# A minibinder against an ECF sigma-70 factor from Balneolaceae

One tyrosine stood out on this target, an ECF-subfamily RNA polymerase sigma-70 factor from Balneolaceae: two helices of the starting minibinder met it, through both packing and hydrogen bonds. All structures and binding outcomes described here came from computation, and none was measured.

Target sequence: MPDRYISQVLEGDKNAFRHIIRECQDGAFNLALSVLKDEHAAKDAVQRSFLKAYENLKSFKKESLFKTWFHRIVVNEAYQMMRKRGPEDRFKPDGLTNLTSDVNRTSKKINHDHKMFYINETLDRMKPDESLSLKLFYLDEYSINEMVEVTGWSTSKVKVTLHRARKSMKELMEGMFNLNPEELYS

Starting binder: MSAFERWLRARRRAEGYDDDDLDDLSEDDRDIEAIIYGLNALWAERLARSDPRYYYDPEENRLRRRR

The predicted pose of the binder on its target:
């Protein structure tokens, strides 16, 4: 229901903006985290994004959904913060390979908490563009054109990045964690 | 058709695949989509537990808002 609350805010009801925050904050956090790989930085990016959205709400022209317009702000904030932190540093600790030594690998199925751990570790090791593309396309269910709007990438960059992200996901899951893909969706 | 197969076809149609392309997807492509399918399910279930406005729809593998 963001469109109803948007009109209320524009008419002077500032308190209506808290409803926009409640509707959008979890999705925004997940997008920022896919880029920044750091929960504290992602929270900061989301807070800055809501401030920017509030300040620029009159500029929202409804040529797209509010969610798409807002997610562009989130993505821009996340990349801006990442650039200020210096060169991309996605190095993972060498000790990660020890995680599977504490689990009986002959066990038939990985439980829910183990699945979430491996998935989160995989996403954390992916390039920012790649993890972002997976979340936009699969979790948020954006079309290719909407991803162009959210990222500012060309259509071809969106498609190439999705292709690379899928391959990277499989390679990381199979090579690093020795998982069978079927076990994740049963 | 399984929930996974319906979801897979819907996502690839959103990327521009037609029915012939979908019928020709490799085993590797399907394995990758299975990983992502599981990621979506786990993420949506966790969000649904933390926010009573939402629930997980296993038939569509997506988060849905309660009315």
């Amino acid at each position: 229901m963001p469109d109803r609350y948007i009109s209320q805010v524009l008419e002077g009801d500032k308190n209506a903006f808290r409803h926009i925050i409640r509707e959008c904050q979890d999705g925004a956090f997940n997008l920022a985290l896919s880029v920044l790989k750091d929960e504290h930085a992602a929270k900061d990016a989301v807070q800055r994004s809501f401030l920017k959205a509030y300040e620029n709400l009159k500029s929202f022209k409804k040529e797209s959904l509010f969610k798409t317009w807002f997610h562009r702000i989130v993505v821009n904030e996340a990349y801006q913060m990442m650039r200020k932190r210096g060169p991309e540093d996605r190095f993972k600790p060498d000790g990660l390979t020890n995680l599977t030594s504490d689990v009986n690998r002959t066990s038939k199925k990985i439980n829910h908490d183990h699945k979430m751990f491996y998935i989160n570790e995989t996403l954390d090791r992916m390039k920012p563009d790649e993890s972002l593309s997976l979340k936009l396309f699969y979790l948020d269910e954006y079309s290719i054109n909407e991803m162009v709007e959210v990222t500012g990438w060309s259509t071809s960059k969106v498609k190439v990045t999705l292709h690379r992200a899928r391959k990277s996901m499989k390679e990381l899951m199979e090579g690093m964690f020795n998982l069978n893909p079927e076990e994740l969706y049963s | 058709m399984s929930a996974f197969e319906r979801w897979l076809r819907a996502r690839r149609r959103a990327e521009g695949y037609d029915d012939d392309d979908l019928d020709d997807l490799s085993e590797d492509d399907r394995d990758i989509e299975a990983i992502i399918y599981g990621l979506n399910a786990l993420w949506a279930e966790r969000l649904a537990r933390s926010d009573p406005r939402y629930y997980y729809d296993p038939e569509e593998n997506r988060l849905r808002r309660r009315r």

That tyrosine was target Y138. The binder's first helix lay against it and its neighbours, the third helix ran along a largely hydrophobic surface bordered by charges, and two strands added polar contacts. Each trial altered the current lead, meaning the best design so far, initially the starting binder. Changes were always to the binder, and target residues are marked as such.

## Along the third helix

Trial 1 made the change W43Y, at a tryptophan that rested on target N30 and L139. Predicted affinity held about level, and W43 stayed. The tyrosine kept target L139 and reached I119 and L123, while a few contacts elsewhere lapsed. Either aromatic ring seemed able to serve here.

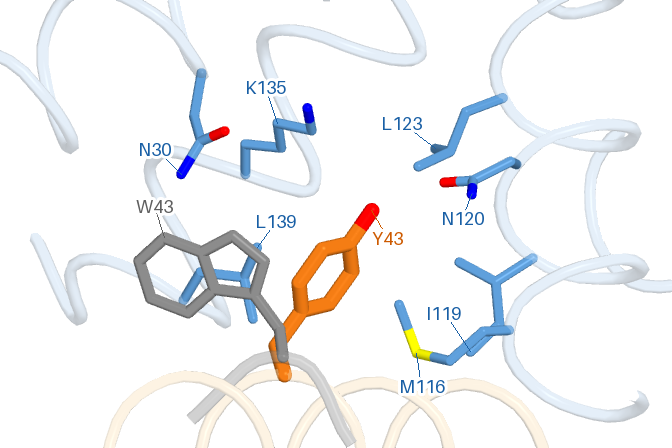
W43Y, with the old side chain in gray, the new one in orange, and target residues including N30, I119, L123 and L139 in blue. Dashes in these pictures mark polar contacts in a single prediction; the description keeps to bonds found in a majority of the models.

Trial 2 combined E33M, Y37E, L42F and R65A. E33 had hydrogen-bonded to target Y138 and paired with target R166, Y37 had touched target Y185, L42 had lain against target H112, K115 and M116, and R65 had paired with target E23. Predicted affinity fell sharply, and the set was dropped. The binder could not be placed reliably, and no single change could be blamed.

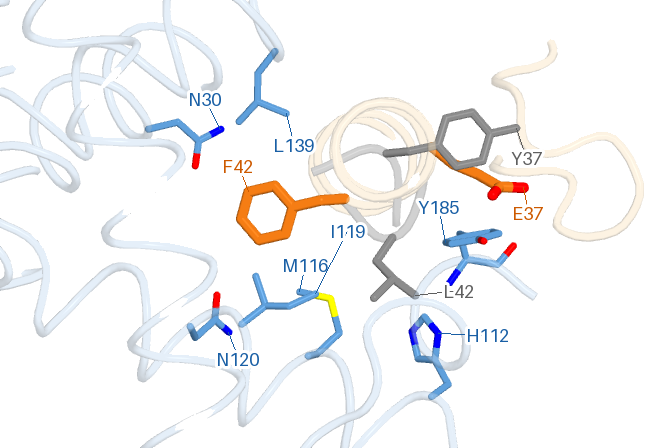
L42F and Y37E laid onto the earlier design's pose, near target H112, M116, I119 and Y185.

In trial 3, A34R lengthened a small side chain that touched target Y185. Predicted affinity rose, and the variant became the current lead. The arginine still met target Y185, and binder I36 gained contact with target R166. A long side chain may have covered the ring better while leaving its charge in water.

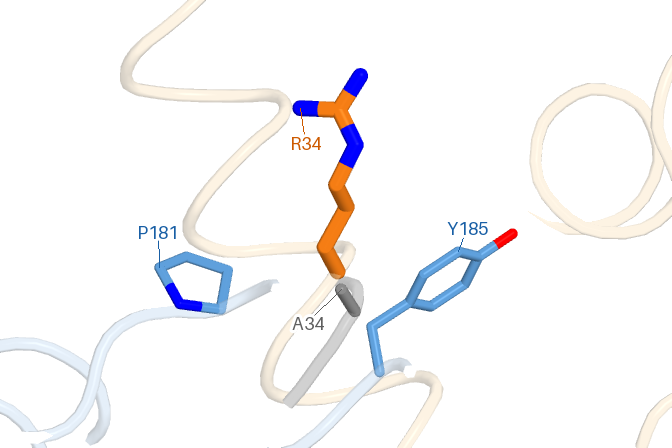
A34R beside target P181 and Y185.

Trial 4 tried D31S, where the aspartate leaned on target P181. The result was a fall in predicted affinity, so D31 remained. Serine kept that contact, but binder E33 lost its salt bridge to target R166 and some packing disappeared. New hydrogen bonds from binder R11 and N40 to the target backbone apparently did not compensate.

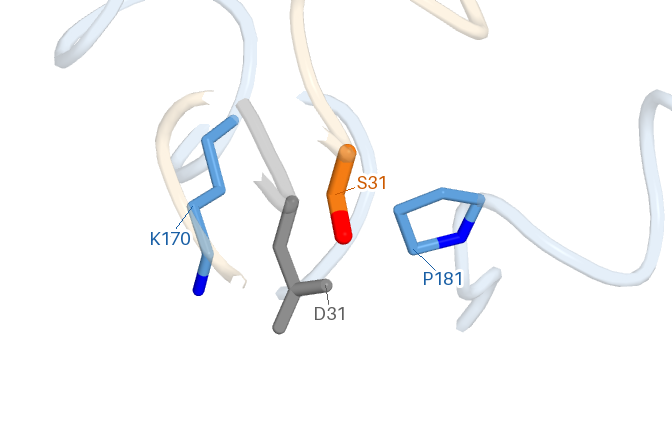
D31S near target K170 and P181.

## The flanks of the interface and a binder loop

Trial 5 reversed a charge in the first helix with R12D. The arginine had lain against target R166, although both were positive. Predicted affinity fell steeply, and R12 was retained. No dependable arrangement emerged to explain why. Aspartate was perhaps too short to replace arginine's packing, so a pair of like charges was not necessarily a flaw to remove.

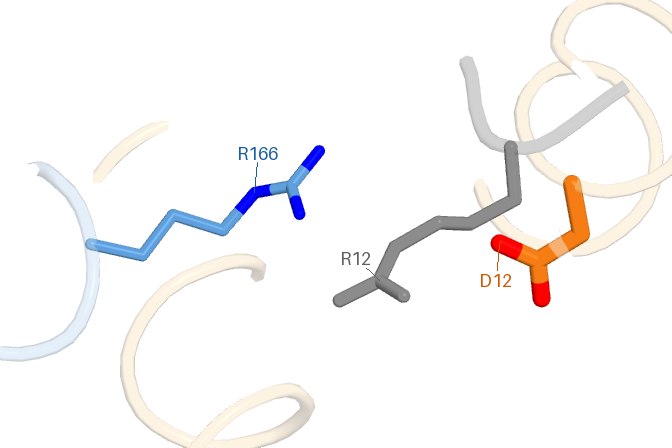
R12D next to target R166.

Trial 6 introduced L42E at a leucine nestled among target H112, K115, M116 and I119. A large fall in predicted affinity ruled it out, and the binder's position became uncertain. Stripping water from a carboxylate in this partly hydrophobic spot probably cost more than the nearby lysine could repay.

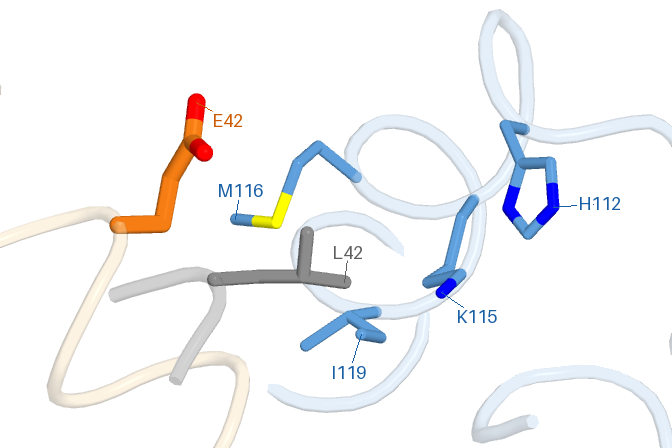
L42E among target H112, K115, M116 and I119.

In trial 7, R34V replaced the arginine lying on target Y185. Predicted affinity fell, and R34 stayed. Valine touched both target P181 and Y185, so the contacts did not explain the loss. Its branching close to the backbone, which suits helices less than alanine or arginine does, may have mattered.

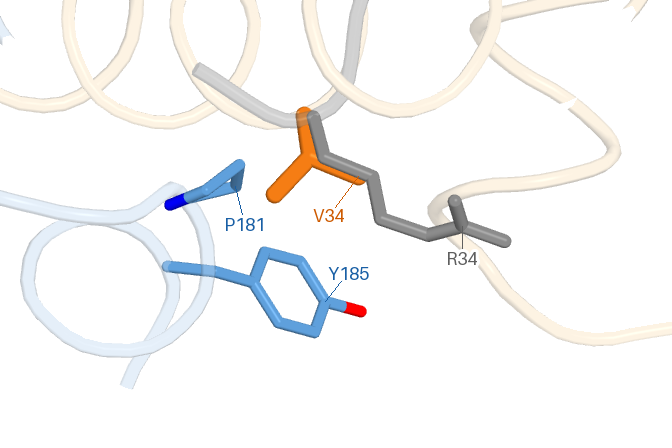
R34V with target P181 and Y185.

Trial 8 made the change Y17V in a binder loop, at a residue without lasting target contact. Here predicted affinity fell, and the tyrosine was kept. Valine made no stable contact either. An effect on the binder's own fold was possible, but the interface offered no explanation.

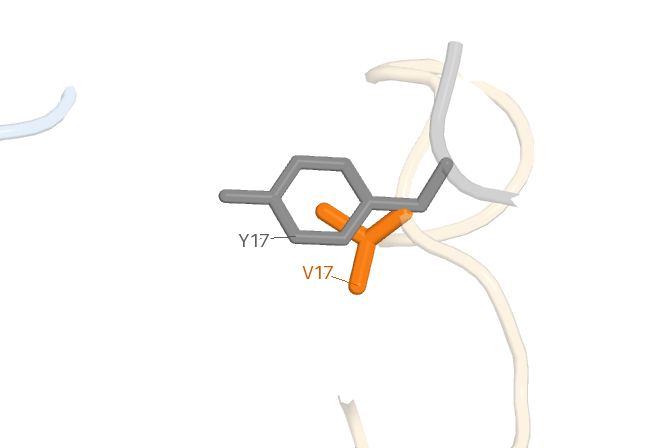
Y17V, with no target residue close enough to be drawn.

Trial 9 tested Y37L, exchanging the ring that lay against target Y185 for an aliphatic side chain. Predicted affinity fell a long way, leaving Y37 in place. The variant had no trustworthy placement. Since leucine is also hydrophobic, the tyrosine's flat shape or reach was probably what counted.

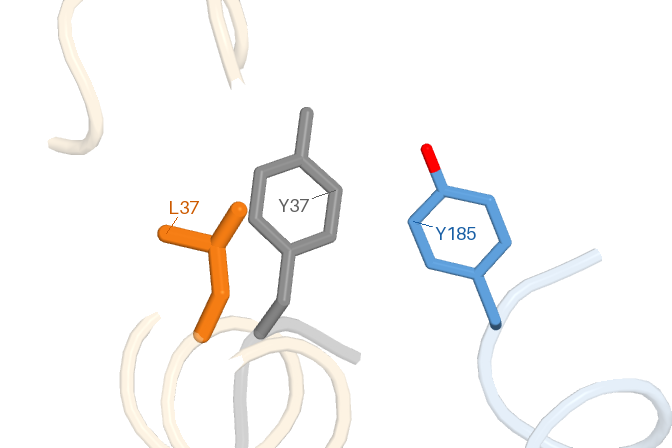
Y37L laid onto the earlier design's pose, beside target Y185.

## The hydrophobic centre and its charged rim

In trial 10, I35E put a charge where isoleucine had contacted target M169, K170, M173 and P181. Predicted affinity fell, and the change was discarded. Glutamate gave up those partners for a salt bridge with target K115, while binder E33 lost its bridge to target R166. The new ion pair seemed a poor trade for nonpolar packing against the methionines.

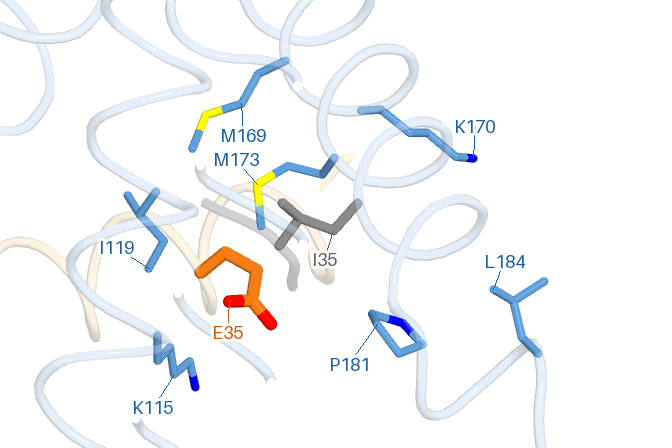
I35E amid target K115, M169, K170, M173 and P181.

Trial 11 brought in N40Y, at an asparagine that by then only grazed target Y138 and L139. Predicted affinity was essentially unchanged, and the current lead stood. The ring settled on target L139, suggesting that there was room here but little reward for bulk alone.

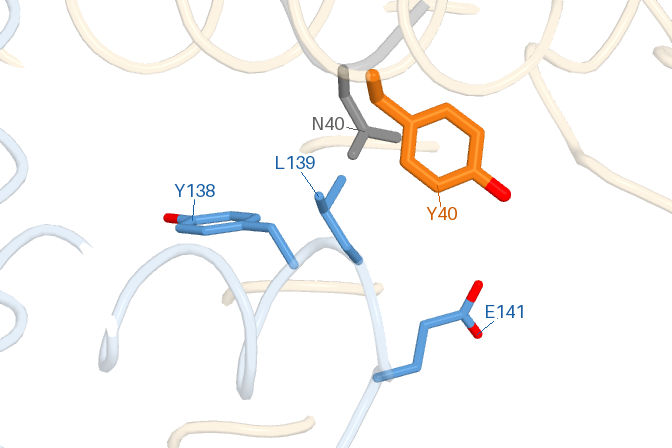
N40Y near target Y138, L139 and E141.

Trial 12 joined D28L, Y37T, R62V and R65D. Binder D28, R62 and R65 had formed salt bridges with target K170, E141 and E23, respectively, and Y37 had rested on target Y185. Predicted affinity fell heavily, and none of the changes was kept. No reliable complex was available to inspect. Losing Y37 was a plausible contributor, given trial 9, but its share could not be separated from that of the altered charges.

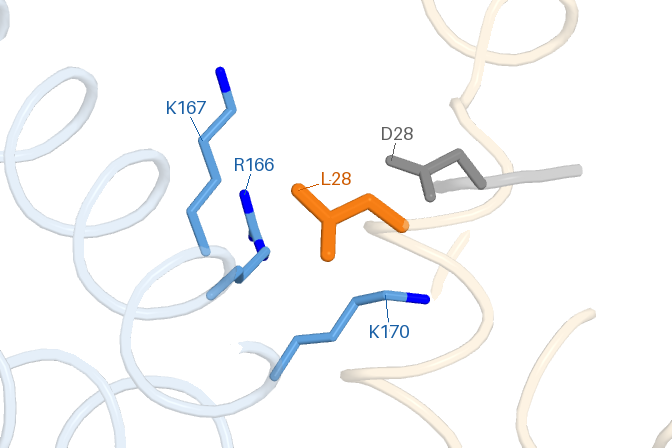
D28L near target R166, K167 and K170.

Trial 13 made the change N40K, again at the asparagine that brushed target Y138 and L139. With it predicted affinity rose, and K40 joined R34 in the current lead. Lysine hydrogen-bonded to the backbone of target Y138 and formed a salt bridge with target E141, although binder I35 lost touch with target K170. A flexible, positive side chain probably supplied what neither asparagine nor tyrosine could.

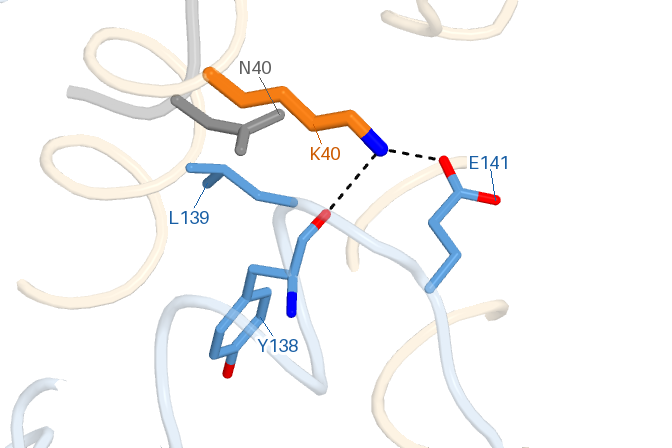
N40K beside target Y138, L139 and E141.

Trial 14 combined D31S, I35V, G38L and L42N. In the current lead, D31 skimmed target Y185, I35 sat against target M169, P181 and L184, G38 had no consistent partner, and L42 touched target H112, K115 and M116. Predicted affinity rose, and all four changes were carried forward.

S31 now met target E182, and V35 contacted target I119, M173 and P181. L38 covered target K115, M116 and I119, while N42 hydrogen-bonded to target H112 and still touched M116. Binder K40 also gained a hydrogen bond to the backbone of target L139. Leucine may have filled space left empty by glycine, freeing position 42, one helical turn away, for a polar role. No change was isolated, however, and D31S alone had lowered predicted affinity in an earlier design.

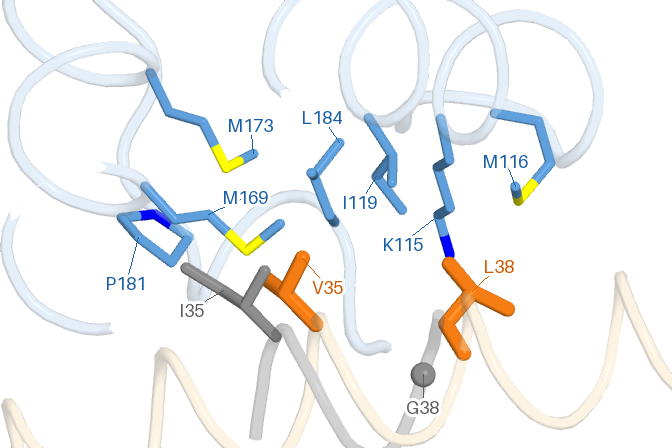
I35V and G38L against target K115, M116, I119, M169, M173 and P181.

## The acidic edges and the surface around target L139

Trial 15 tried L47Y at a leucine that touched target D26. Predicted affinity scarcely moved, so L47 remained. Tyrosine met the same aspartate, while binder Y54 lost its hydrogen bond to target E23. This edge appeared to accept either side chain.

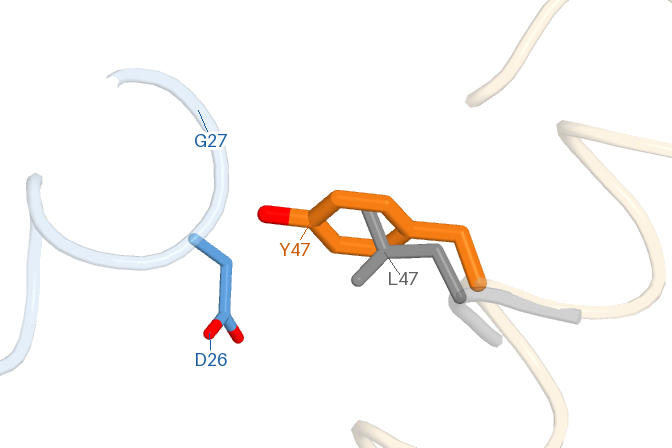
L47Y by target D26 and G27.

In trial 16, R65A shortened the strand residue that paired with target E23. Predicted affinity stayed much the same, and the current lead was kept. Alanine had no persistent partner, and binder S31 and L39 each lost some packing. The salt bridge was probably worth little, as is common for ion pairs exposed to water. This also made R65A a less likely cause of the fall in trial 2, although the surrounding sequence differed.

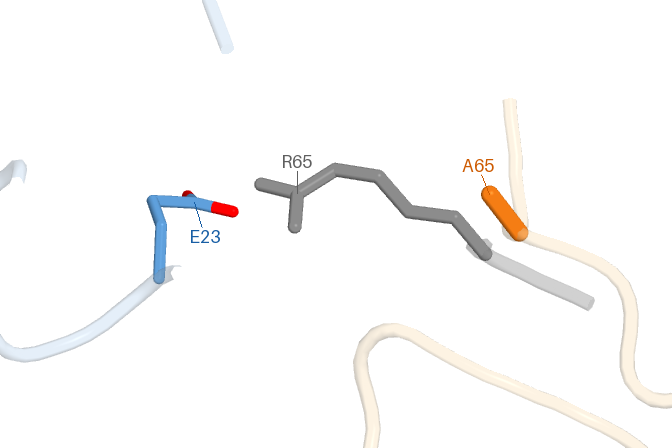
R65A opposite target E23.

Trial 17 tested S31R, where serine lay against target E182. Predicted affinity fell, and the serine stayed. Despite the acidic neighbourhood, arginine found no stable partner. Binder L38 lost target I119, R12 lost target R166, and K40 lost its hydrogen bond to target L139, suggesting that the long side chain disturbed the binder's seating.

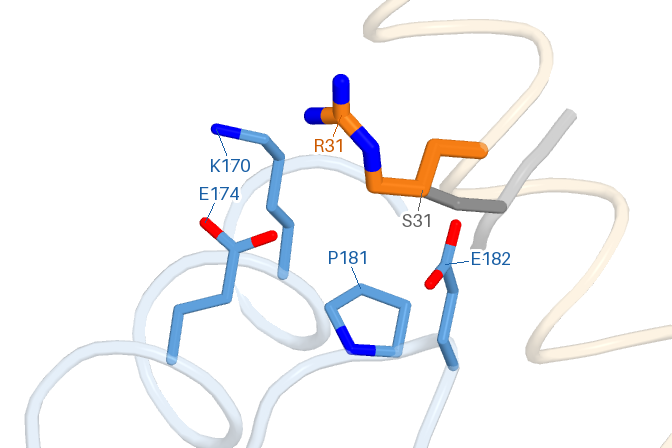
S31R near target K170, E174, P181 and E182.

Trial 18 made the change W43L, at the tryptophan resting on target L139. A fall in predicted affinity followed, and W43 was retained. Leucine still touched target L139, but binder L39 lost its packing there and K40 its hydrogen bond to that backbone. Since tyrosine had been tolerated earlier, a broad ring may have helped hold these neighbours in position.

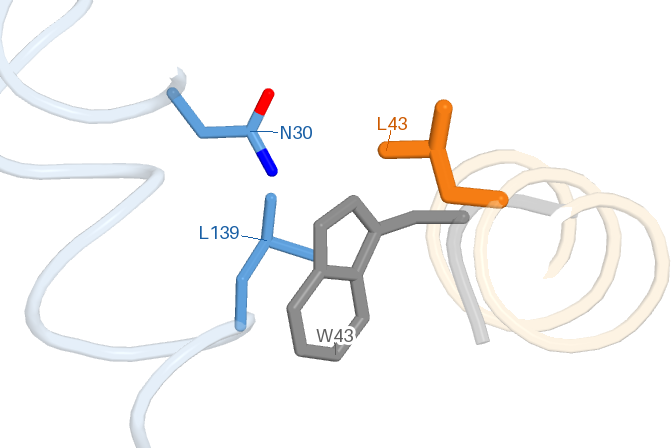
W43L with target N30 and L139.

## The whole interface

The best design overall came from trial 14 and carried D31S, A34R, I35V, G38L, N40K and L42N. Its predicted affinity was far above that of the starting binder, and its interface was modelled with confidence.

Final binder: MSAFERWLRARRRAEGYDDDDLDDLSEDDRSIERVIYLLKANWAERLARSDPRYYYDPEENRLRRRR

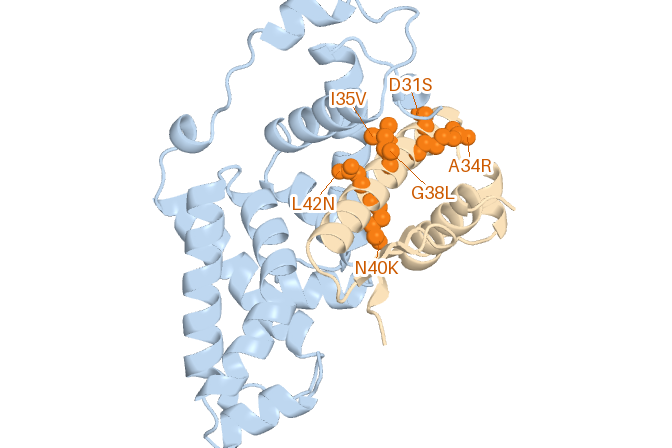
The whole final complex, with the target in pale blue, the binder in pale orange, and side chains that differ from the start as orange spheres.

The predictions favoured a third helix with a nonpolar face, made of binder positions 32, 35, 36, 38 and 39, against target I119, L123, M169, M173 and their neighbours. Around it, they preferred arginine at 34 and tyrosine at 37 against target Y185, lysine at 40 to reach target E141 and the nearby backbone, and an aromatic ring at 43 on target L139. Position 42 accepted leucine, or asparagine in the combination that included L38. Binder W7, R11 and E33 surrounded target Y138 but were never tested singly, while positions 47 and 65 tolerated the single changes tried.

The predictions disfavoured acidic side chains at binder positions 12, 35 and 42, even with positive target residues nearby. They also argued against valine at 34, arginine at 31, serine at 31 on its own, and trading the rings at 17, 37 or 43 for smaller aliphatic side chains.